# Swapping residues in an antibody against holo-[acyl-carrier-protein] synthase

The target is holo-[acyl-carrier-protein] synthase: MAIYGIGTDIVQVSRVAAVLERTGGRFAEKVLGPDELRVFHARRARSEARGIAFLATRFSAKEAFSKAIGLGMHWPMTWRALQTLNRPSGEPYVVASGELADWLAARGITARVTVSDERDYAVSFVIAETGLPAPDAPTAVSRTTP

The starting antibody Fv, numbered sequentially along each chain: VH: QVQLQESGPGLVKPSETLSLTCTVSGGSISSDGIYLGWIRQPPGKGLEWIGSIYNGRNTNYNPSLKSRVTISVDTSKNQFSLKMNSMTAADTAVYYCARMRRLRLLTPPPRLTEYIHYWGQGTLVTVSS VL: QSALTQPPSVSGAPGQRVAISCTGSSADIDGLNIVHWYQQLPRTAPKLLIYGDDNRPSGVPDRFSGSQSGTSASLVITGLQPEDEADYFCQSYDDSRSALVFGTGTKVTVL

Backbone model:
């Protein structure tokens, strides 16, 4: 396995809270995949602050992942196509769906994620790895994919 | 909230072609990377995947049925369909349409999978002379 | 296309733990394949119960869980309830053949 790319992202939790309030909750629906959205609502029901922190970590993880794979938020990378979930142990992991899943499979990409939050910030870090030879001609995904 | 409903004949004569339609409500099938499929269940028996279609054009069929199955999509009616040629008594079953998902778990080892997220209600098709 | 092997039936009293095994009679679940589970109540369509190892869709009680070890997967029901009496099917995906494979099915009886 070789490193395909790395990505990090940091976001102010208060900015996420403000966007969530301003959009009447629609920001979470646009950003979170279906399993993340279920967890968000469950956490928010117990504590508004925990719900907002969860949303901030997942937003950050999606941005970090988009950087690690070299696409940013361009097709096939979308916020809802990439979810960060927890194993029973609490360990975070990433799941891709739809065309993003196909795109990653074609390139042999796997990824590891870590997230952390404090009162004011959420941060995430993603390592993308591959066992495939890196594209070294005009077909390099990170430079030419929209 | 997504609902799927099968429609079509409940009785088909041997050697004839089965044609079933699935109407989807509570969500569009013309947007995003949508996976759709058909599964059948002979009375009192297990489940058999017939085939699936991605984005309205990329089909994948069960190898044992491939020569006589066609799945297609009509986005203007939010419907998709199954045609199965050369029906025999062995094809008697409840037929389900389905909305499917494709996932890739990215942690090592990476694993690609597909599963049925929403099932239709099912329609019994009997093949009898 | 080989079916995944399940016991034809299992039973338990209310409150007990039951487990349903799912094993590949082919290489479909050799410890690397993901297994999904469906519940089929009498005279109804199946519904998704567990997907992607151990994920529960909304509305599925946490007494249902999935696990995998080696070439075998299990659906575990803790605190068995009368309404859990149903048929249960496992399903995997063979990436090399791009094909879905279902288990033979298990009837759960609540005593």
């Amino acid at each position: 396995m070789a490193i395909y790319g790395i990505g990090t992202d940091i976001v102010q939790v208060s900015r996420v809270a403000a966007v969530l309030e301003r959009t009447g909750g629609r920001f979470a629906e646009k950003v979170l995949g279906p399993d993340e959205l279920r967890v968000f609502h469950a956490r928010r029901a117990r504590s508004e602050a925990r719900g907002i922190a969860f949303l901030a970590t997942r937003f950050s993880a999606k941005e970090a992942f988009s950087k690690a794979i070299g696409l940013g938020m361009h097709w096939p990378m979308t916020w809802r196509a990439l979810q960060t979930l927890n194993r029973p142990s609490g360990e975070p992991y990433v799941v891709a769906s739809g065309e993003l899943a196909d795109w990653l499979a074609a390139r042999g990409i796997t990824a590891r994620v870590t997230v952390s939050d404090e009162r004011d910030y959420a941060v995430s870090f993603v390592i993308a790895e591959t066992g495939l030879p890196a594209p070294d001609a005009p077909t390099a995904v990170s430079r030419t994919t929209p | 909230q997504v609902q799927l409903q099968e429609s079509g004949p409940g009785l088909v004569k041997p050697s004839e072609t089965l044609s079933l339609t699935c109407t989807v409500s509570g969500g569009s099938i013309s947007s995003d990377g949508i996976y759709l499929g058909w599964i059948r269940q002979p009375p009192g028996k297990g489940l058999e995947w017939i085939g699936s279609i991605y984005n309205g054009r990329n089909t994948n069929y069960n190898p044992s049925l491939k020569s006589r199955v066609t799945i297609s999509v009509d986005t203007s009616k939010n419907q998709f369909s199954l045609k199965m040629n050369s029906m025999t008594a062995a094809d008697t079953a409840v037929y389900y349409c389905a909305r499917m998902r494709r996932l890739r778990l990215l942690t090592p080892p990476p694993r690609l999978t597909e599963y049925i997220h929403y099932w239709g209600q099912g329609t019994l098709v009997t093949v009898s002379s | 296309q080989s079916a995944l092997t399940q016991p034809p039936s299992v039973s338990g009293a209310p409150g007990q733990r039951v487990a349903i095994s799912c094993t590949g009679s082919s290489a479909d679940i050799d410890g690397l394949n993901i297994v999904h589970w469906y519940q089929q109540l009498p005279r109804t369509a199946p519904k998704l119960l567990i997907y992607g190892d151990d994920n529960r869709p909304s509305g599925v009680p946490d007494r249902f869980s999935g696990s995998q070890s080696g070439t075998s997967a299990s659906l575990v029901i803790t605190g068995l309830q009368p309404e859990d009496e149903a048929d249960y099917f496992c399903q995997s995906y063979d990436d090399s053949r791009s094909a879905l494979v279902f288990g033979t099915g298990t009837k759960v009886t609540v005593l």

All structures and outcomes described here are computed predictions, and none comes from an experiment.

## 1. What does heavy-chain R104Y do?

The modelled interaction gets stronger, and this mutant becomes the incumbent, the design on which further swaps are made. Like arginine, tyrosine at this CDR-H3 position forms a backbone hydrogen bond with target A96 and rests against target A101 and A105. It also reaches target L104 and hydrogen-bonds to the backbone of target I109. A ring with a polar tip probably suits this largely nonpolar patch.

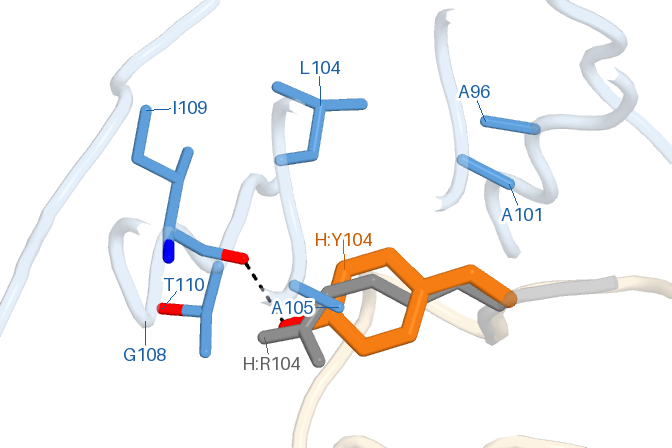
Heavy-chain R104Y is shown with the old side chain in gray, the new one in orange and target residues, including A96, A101, L104, A105 and I109, in blue. Only one of the repeated predictions is pictured each time, with dashes for its possible hydrogen bonds; the discussion ignores those that don't recur across predictions.

## 2. How does heavy-chain Y115R fare?

It makes the modelled interaction much weaker, so the incumbent stays. Tyrosine has no steady target contact from this CDR-H3 position, whereas arginine forms a salt bridge with target D35. Elsewhere, heavy-chain R101 gains contact with target P34, but heavy-chain L105 leaves target V95 and light-chain D54 leaves target P88. The added charge may disturb its neighbours more than it helps.

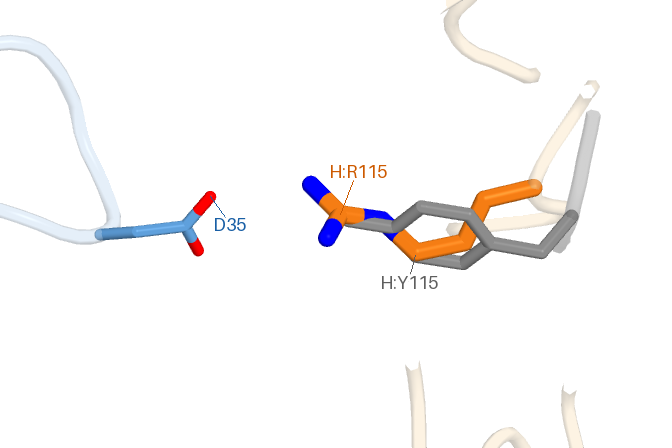
Heavy-chain Y115R appears beside target D35.

## 3. What follows from heavy-chain T107F?

The modelled interaction weakens, and the swap is dropped. This CDR-H3 threonine touches target Y93 and hydrogen-bonds to the backbone of target V94 and A111. Phenylalanine lies instead against target R87, E91 and R112. A side chain unable to hydrogen-bond may be poorly suited to these target strands.

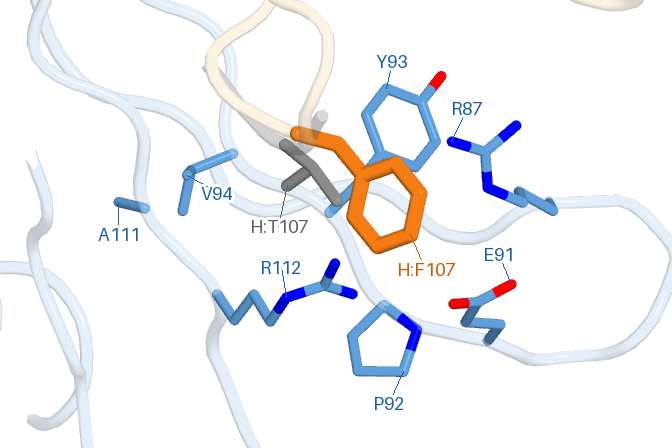
Heavy-chain T107F is drawn with target R87, E91, Y93, V94, A111 and R112.

## 4. What happens with heavy-chain Y104W?

The modelled interaction is far weaker, and tyrosine stays. Tyrosine fits against target A101, L104 and A105 and bonds to the target backbone. The tryptophan mutant cannot be placed reliably on the target, so it offers no contacts to explain the loss. The larger ring may simply not fit.

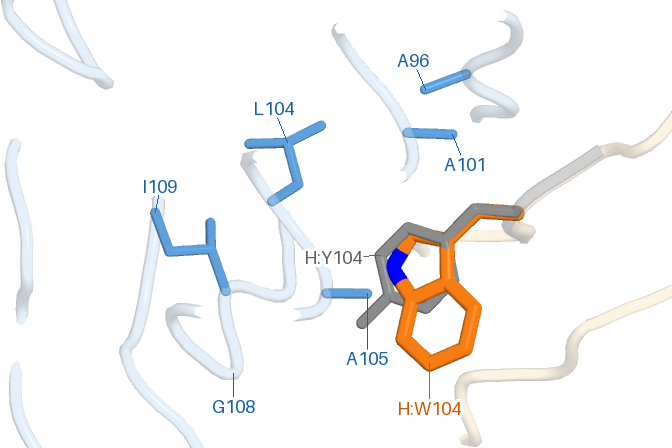
Heavy-chain Y104W is shown near target A101, L104, A105 and I109.

## 5. And with heavy-chain Y104A?

This mutant is also discarded, with a much weaker modelled interaction. Alanine keeps the backbone bond to target A96 and the contact with target A101, but no longer reaches target L104, A105 or I109. Heavy-chain L106 also loses target V95. Backbone pairing alone seems insufficient here.

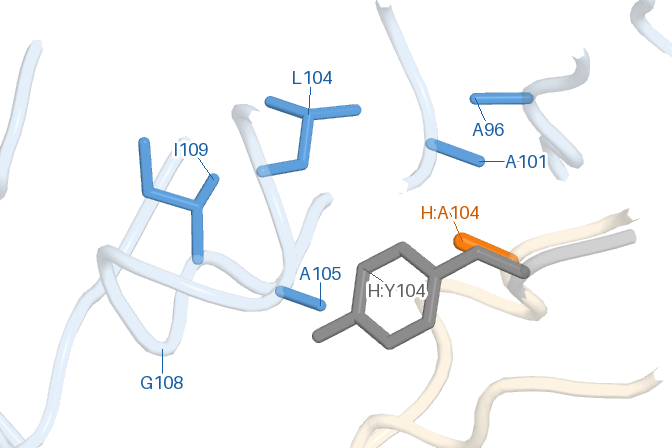
Heavy-chain Y104A appears with target A96, A101, L104, A105 and I109.

## 6. What do heavy-chain R102K and Y115L do together?

They leave the modelled interaction about the same, and neither CDR-H3 swap is kept. Lysine preserves the positive charge and the salt bridge to target D102, while leucine, like tyrosine before it, has no lasting target partner. Light-chain Y51 loses its hydrogen bond to target R38, and light-chain D54 its contact with target P88, at no evident net cost.

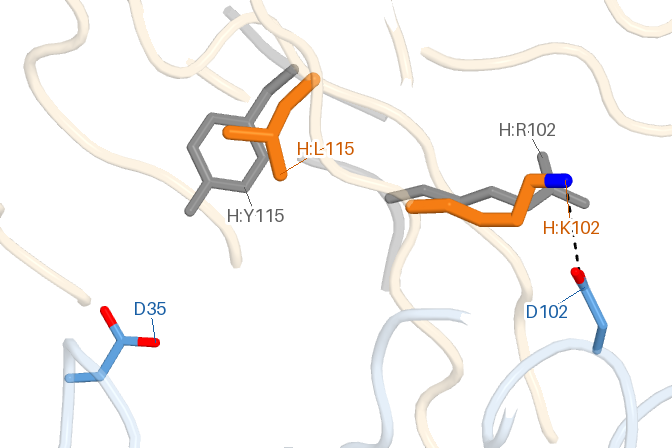
Heavy-chain R102K and Y115L are drawn with target D35 and D102.

## 7. What is the effect of heavy-chain P108L?

The modelled interaction weakens sharply, so the incumbent holds. This CDR-H3 proline sits against target T110 and R112, whereas leucine only grazes target M1 and T110. The antibody shifts, parting heavy-chain L106 from target A96 and breaking the backbone hydrogen bond between light-chain R56 and target R38. Leucine's nonpolar bulk may be hard to accommodate.

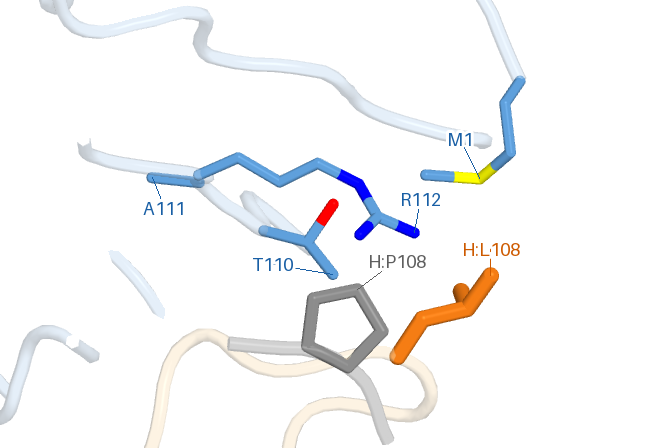
Heavy-chain P108L is shown with target M1, T110 and R112.

## 8. How does heavy-chain R101S combine with light-chain Y51G?

The pair gives a far weaker modelled interaction and is dropped. In the incumbent, heavy-chain R101 in CDR-H3 forms a salt bridge with target D35, and light-chain Y51 in the framework hydrogen-bonds to target D35 and R38. Neither small replacement holds a target contact, and the antibody moves. Losing this polar grip is a likely cause, though the two swaps' shares cannot be separated.

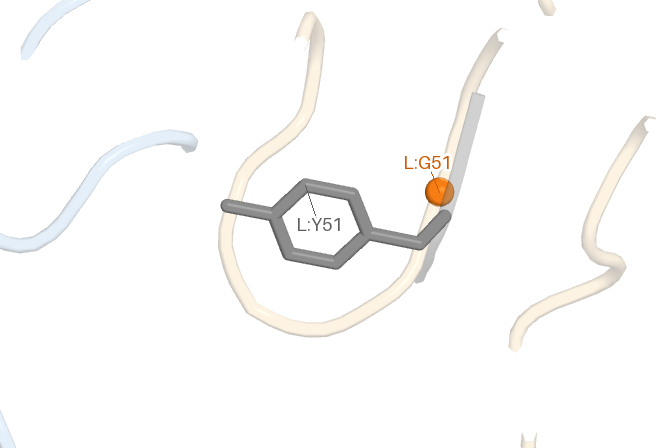
Light-chain Y51G is shown with the old binder laid onto the new pose and no target residue close enough to draw.

## 9. Does heavy-chain L105I make a difference?

The modelled interaction is essentially unchanged, and leucine remains. Both isomers lie against target Y93 and V95, suggesting that this CDR-H3 position tolerates different branching in a nonpolar side chain.

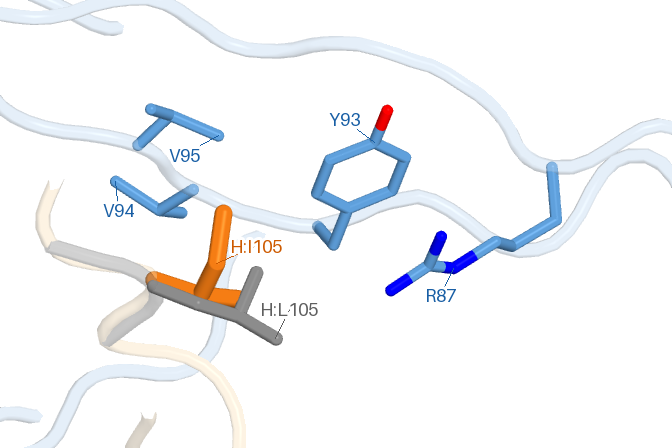
Heavy-chain L105I appears beside target Y93 and V95.

## 10. What comes of heavy-chain R101Y?

A weaker modelled interaction results, and the incumbent stands. The salt bridge to target D35 disappears, and tyrosine finds no stable partner. As the antibody shifts, light-chain contacts with target P88 and R38 go too. Arginine's charge probably helps position the binder.

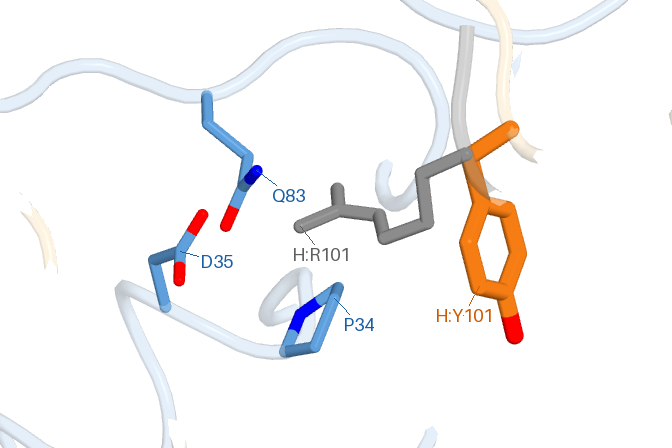
Heavy-chain R101Y is drawn with target P34, D35 and Q83.

## 11. How does heavy-chain T107Q compare?

The modelled interaction stays about level, so threonine is retained. Glutamine keeps the contact with target Y93 and trades the hydrogen bonds to target V94 and A111 for one to the backbone of target P92. Set beside phenylalanine, this suggests that touching target Y93, bonding to some nearby backbone, or both, matter more than the exact bonding partner.

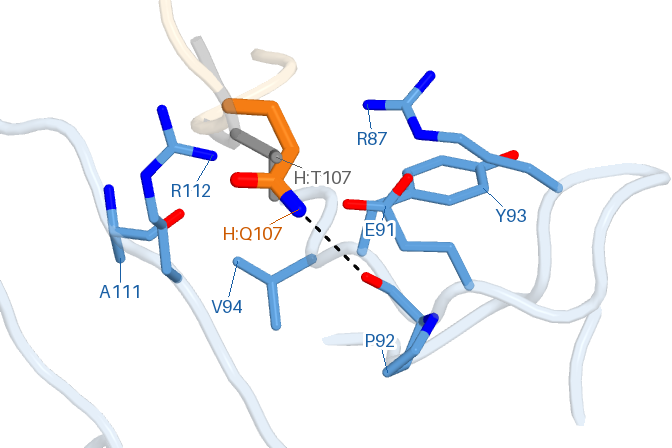
Heavy-chain T107Q is shown with target P92, Y93, V94 and A111.

## 12. What if heavy-chain R101Y and Y104R come together?

The modelled interaction becomes much weaker, and both swaps are discarded. The new tyrosine touches target P34 in place of the salt bridge to target D35. The restored arginine keeps target A96 and A105 but loses target A101, L104 and I109, and the antibody shifts. Since heavy-chain R101Y alone costs less, undoing the first swap probably adds to the damage.

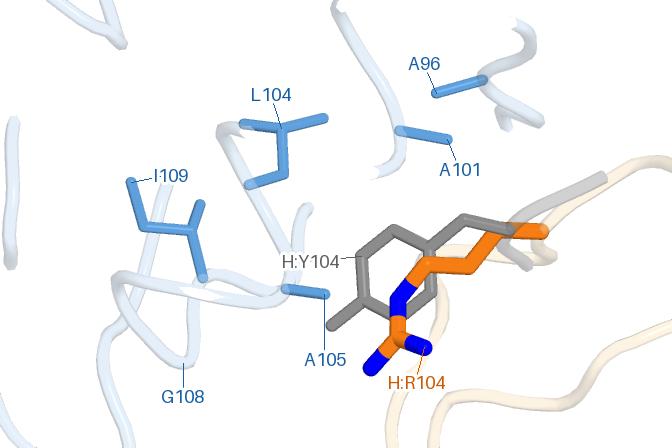
Heavy-chain Y104R appears with target A96, A101, L104, A105 and I109.

## 13. What does heavy-chain L106F change?

It greatly weakens the modelled interaction and is not kept. This CDR-H3 leucine nestles among target residues including F65, V94 and L104, while its backbone hydrogen-bonds to those of target V94 and A111. Phenylalanine keeps the nonpolar contacts and adds target L82, but the backbone bonds vanish, and heavy-chain P108 leaves target T110 and R112. The ring may prop the loop away from the target strands.

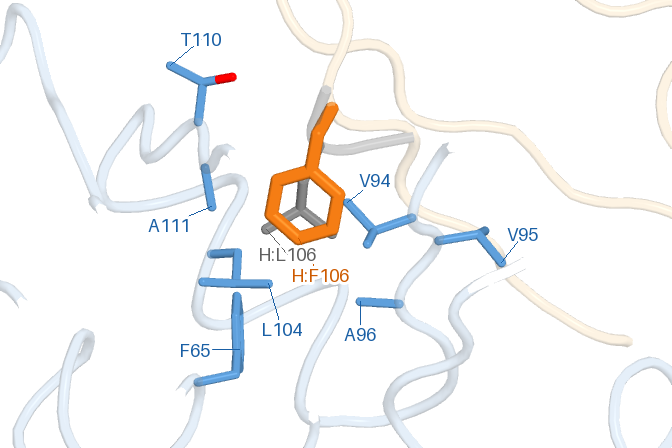
Heavy-chain L106F is drawn among target F65, V94, L104 and A111.

## 14. Where does heavy-chain P108D lead?

The modelled interaction is much as before, and proline stays. Aspartate gives up proline's contacts with target T110 and R112, while heavy-chain L106 gains target I109 and loses target A96. Proline's contacts thus look dispensable, and the earlier leucine result may owe more to the shifted pose.

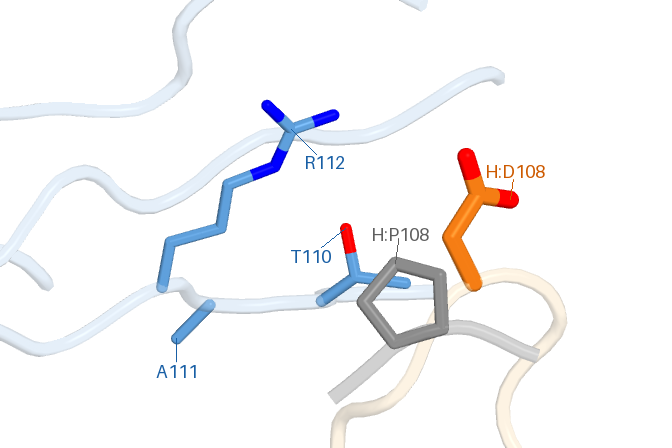
Heavy-chain P108D is shown near target T110, A111 and R112.

## 15. How do heavy-chain L112W and light-chain D54S fare together?

The modelled interaction gets stronger, making this mutant the new incumbent. In CDR-H3, tryptophan keeps leucine's contact with target A105 and extends to target A101. In CDR-L2, serine still touches target P88 but lacks aspartate's salt bridge to target R87. Heavy-chain R102 also loses its salt bridge to target D102, and heavy-chain Y104 its hydrogen bond to target I109. Broader coverage of the target helix may outweigh these losses, but neither swap is tested alone.

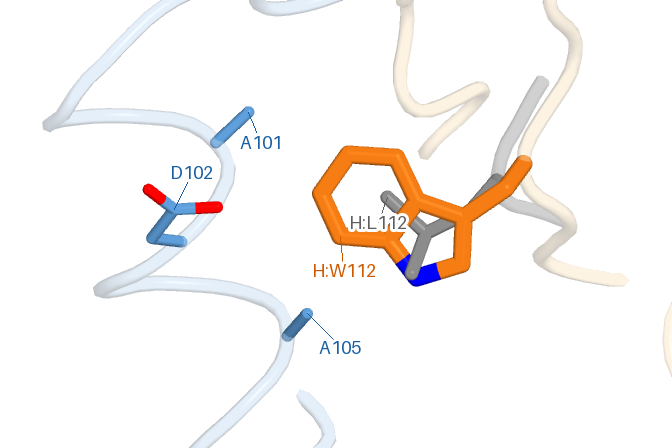
Heavy-chain L112W appears beside target A101, D102 and A105.

## 16. What does heavy-chain R101Y do in this incumbent?

Again the modelled interaction gets weaker, and arginine stays. Tyrosine exchanges the salt bridge to target D35 for contact with target P34, and light-chain Y51 loses its hydrogen bond to target D35. Heavy-chain Y115 now bonds to that aspartate and heavy-chain L103 touches target V95, apparently without making up the difference.

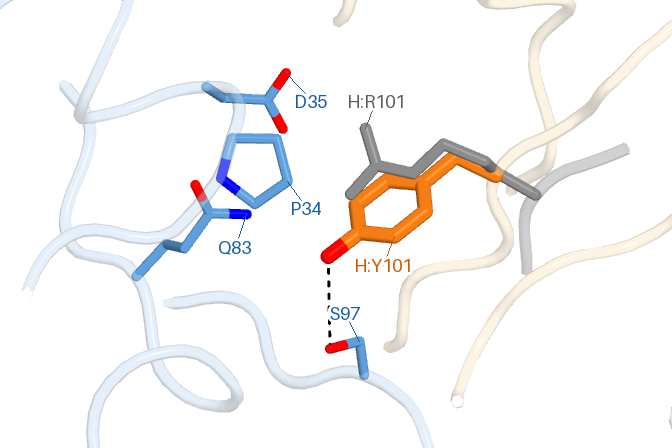
Heavy-chain R101Y is drawn with target P34, D35, Q83 and S97.

## Which design comes out best?

The best design carries heavy-chain R104Y and L112W with light-chain D54S. Its interface is confidently predicted, and its modelled interaction is far stronger than the starting design's.

Its sequence is: VH: QVQLQESGPGLVKPSETLSLTCTVSGGSISSDGIYLGWIRQPPGKGLEWIGSIYNGRNTNYNPSLKSRVTISVDTSKNQFSLKMNSMTAADTAVYYCARMRRLYLLTPPPRWTEYIHYWGQGTLVTVSS VL: QSALTQPPSVSGAPGQRVAISCTGSSADIDGLNIVHWYQQLPRTAPKLLIYGDSNRPSGVPDRFSGSQSGTSASLVITGLQPEDEADYFCQSYDDSRSALVFGTGTKVTVL

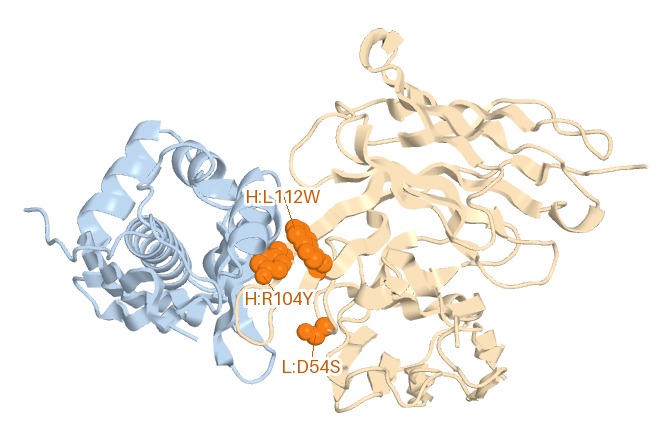
The whole final complex shows the target in pale blue, the binder in pale orange and the side chains that differ from the start as orange spheres.

## What does this target want from a binder?

The predictions favor a CDR-H3 that pairs with the backbone of target V94, A96 and A111 and covers the adjoining nonpolar surface. On the heavy chain, that means tyrosine at 104, leucine or isoleucine at 105, leucine at 106, and a hydrogen-bonding threonine or glutamine at 107. They also favor heavy-chain R101 and light-chain Y51 around target D35, and heavy-chain W112 together with light-chain S54.

The heavy-chain choices they disfavor are tryptophan, alanine or arginine at 104, phenylalanine at 106 or 107, leucine at 108, arginine at 115, and loss of the charge at 101. An extra contact or salt bridge does not ensure stronger predicted binding, especially when existing contacts give way around it.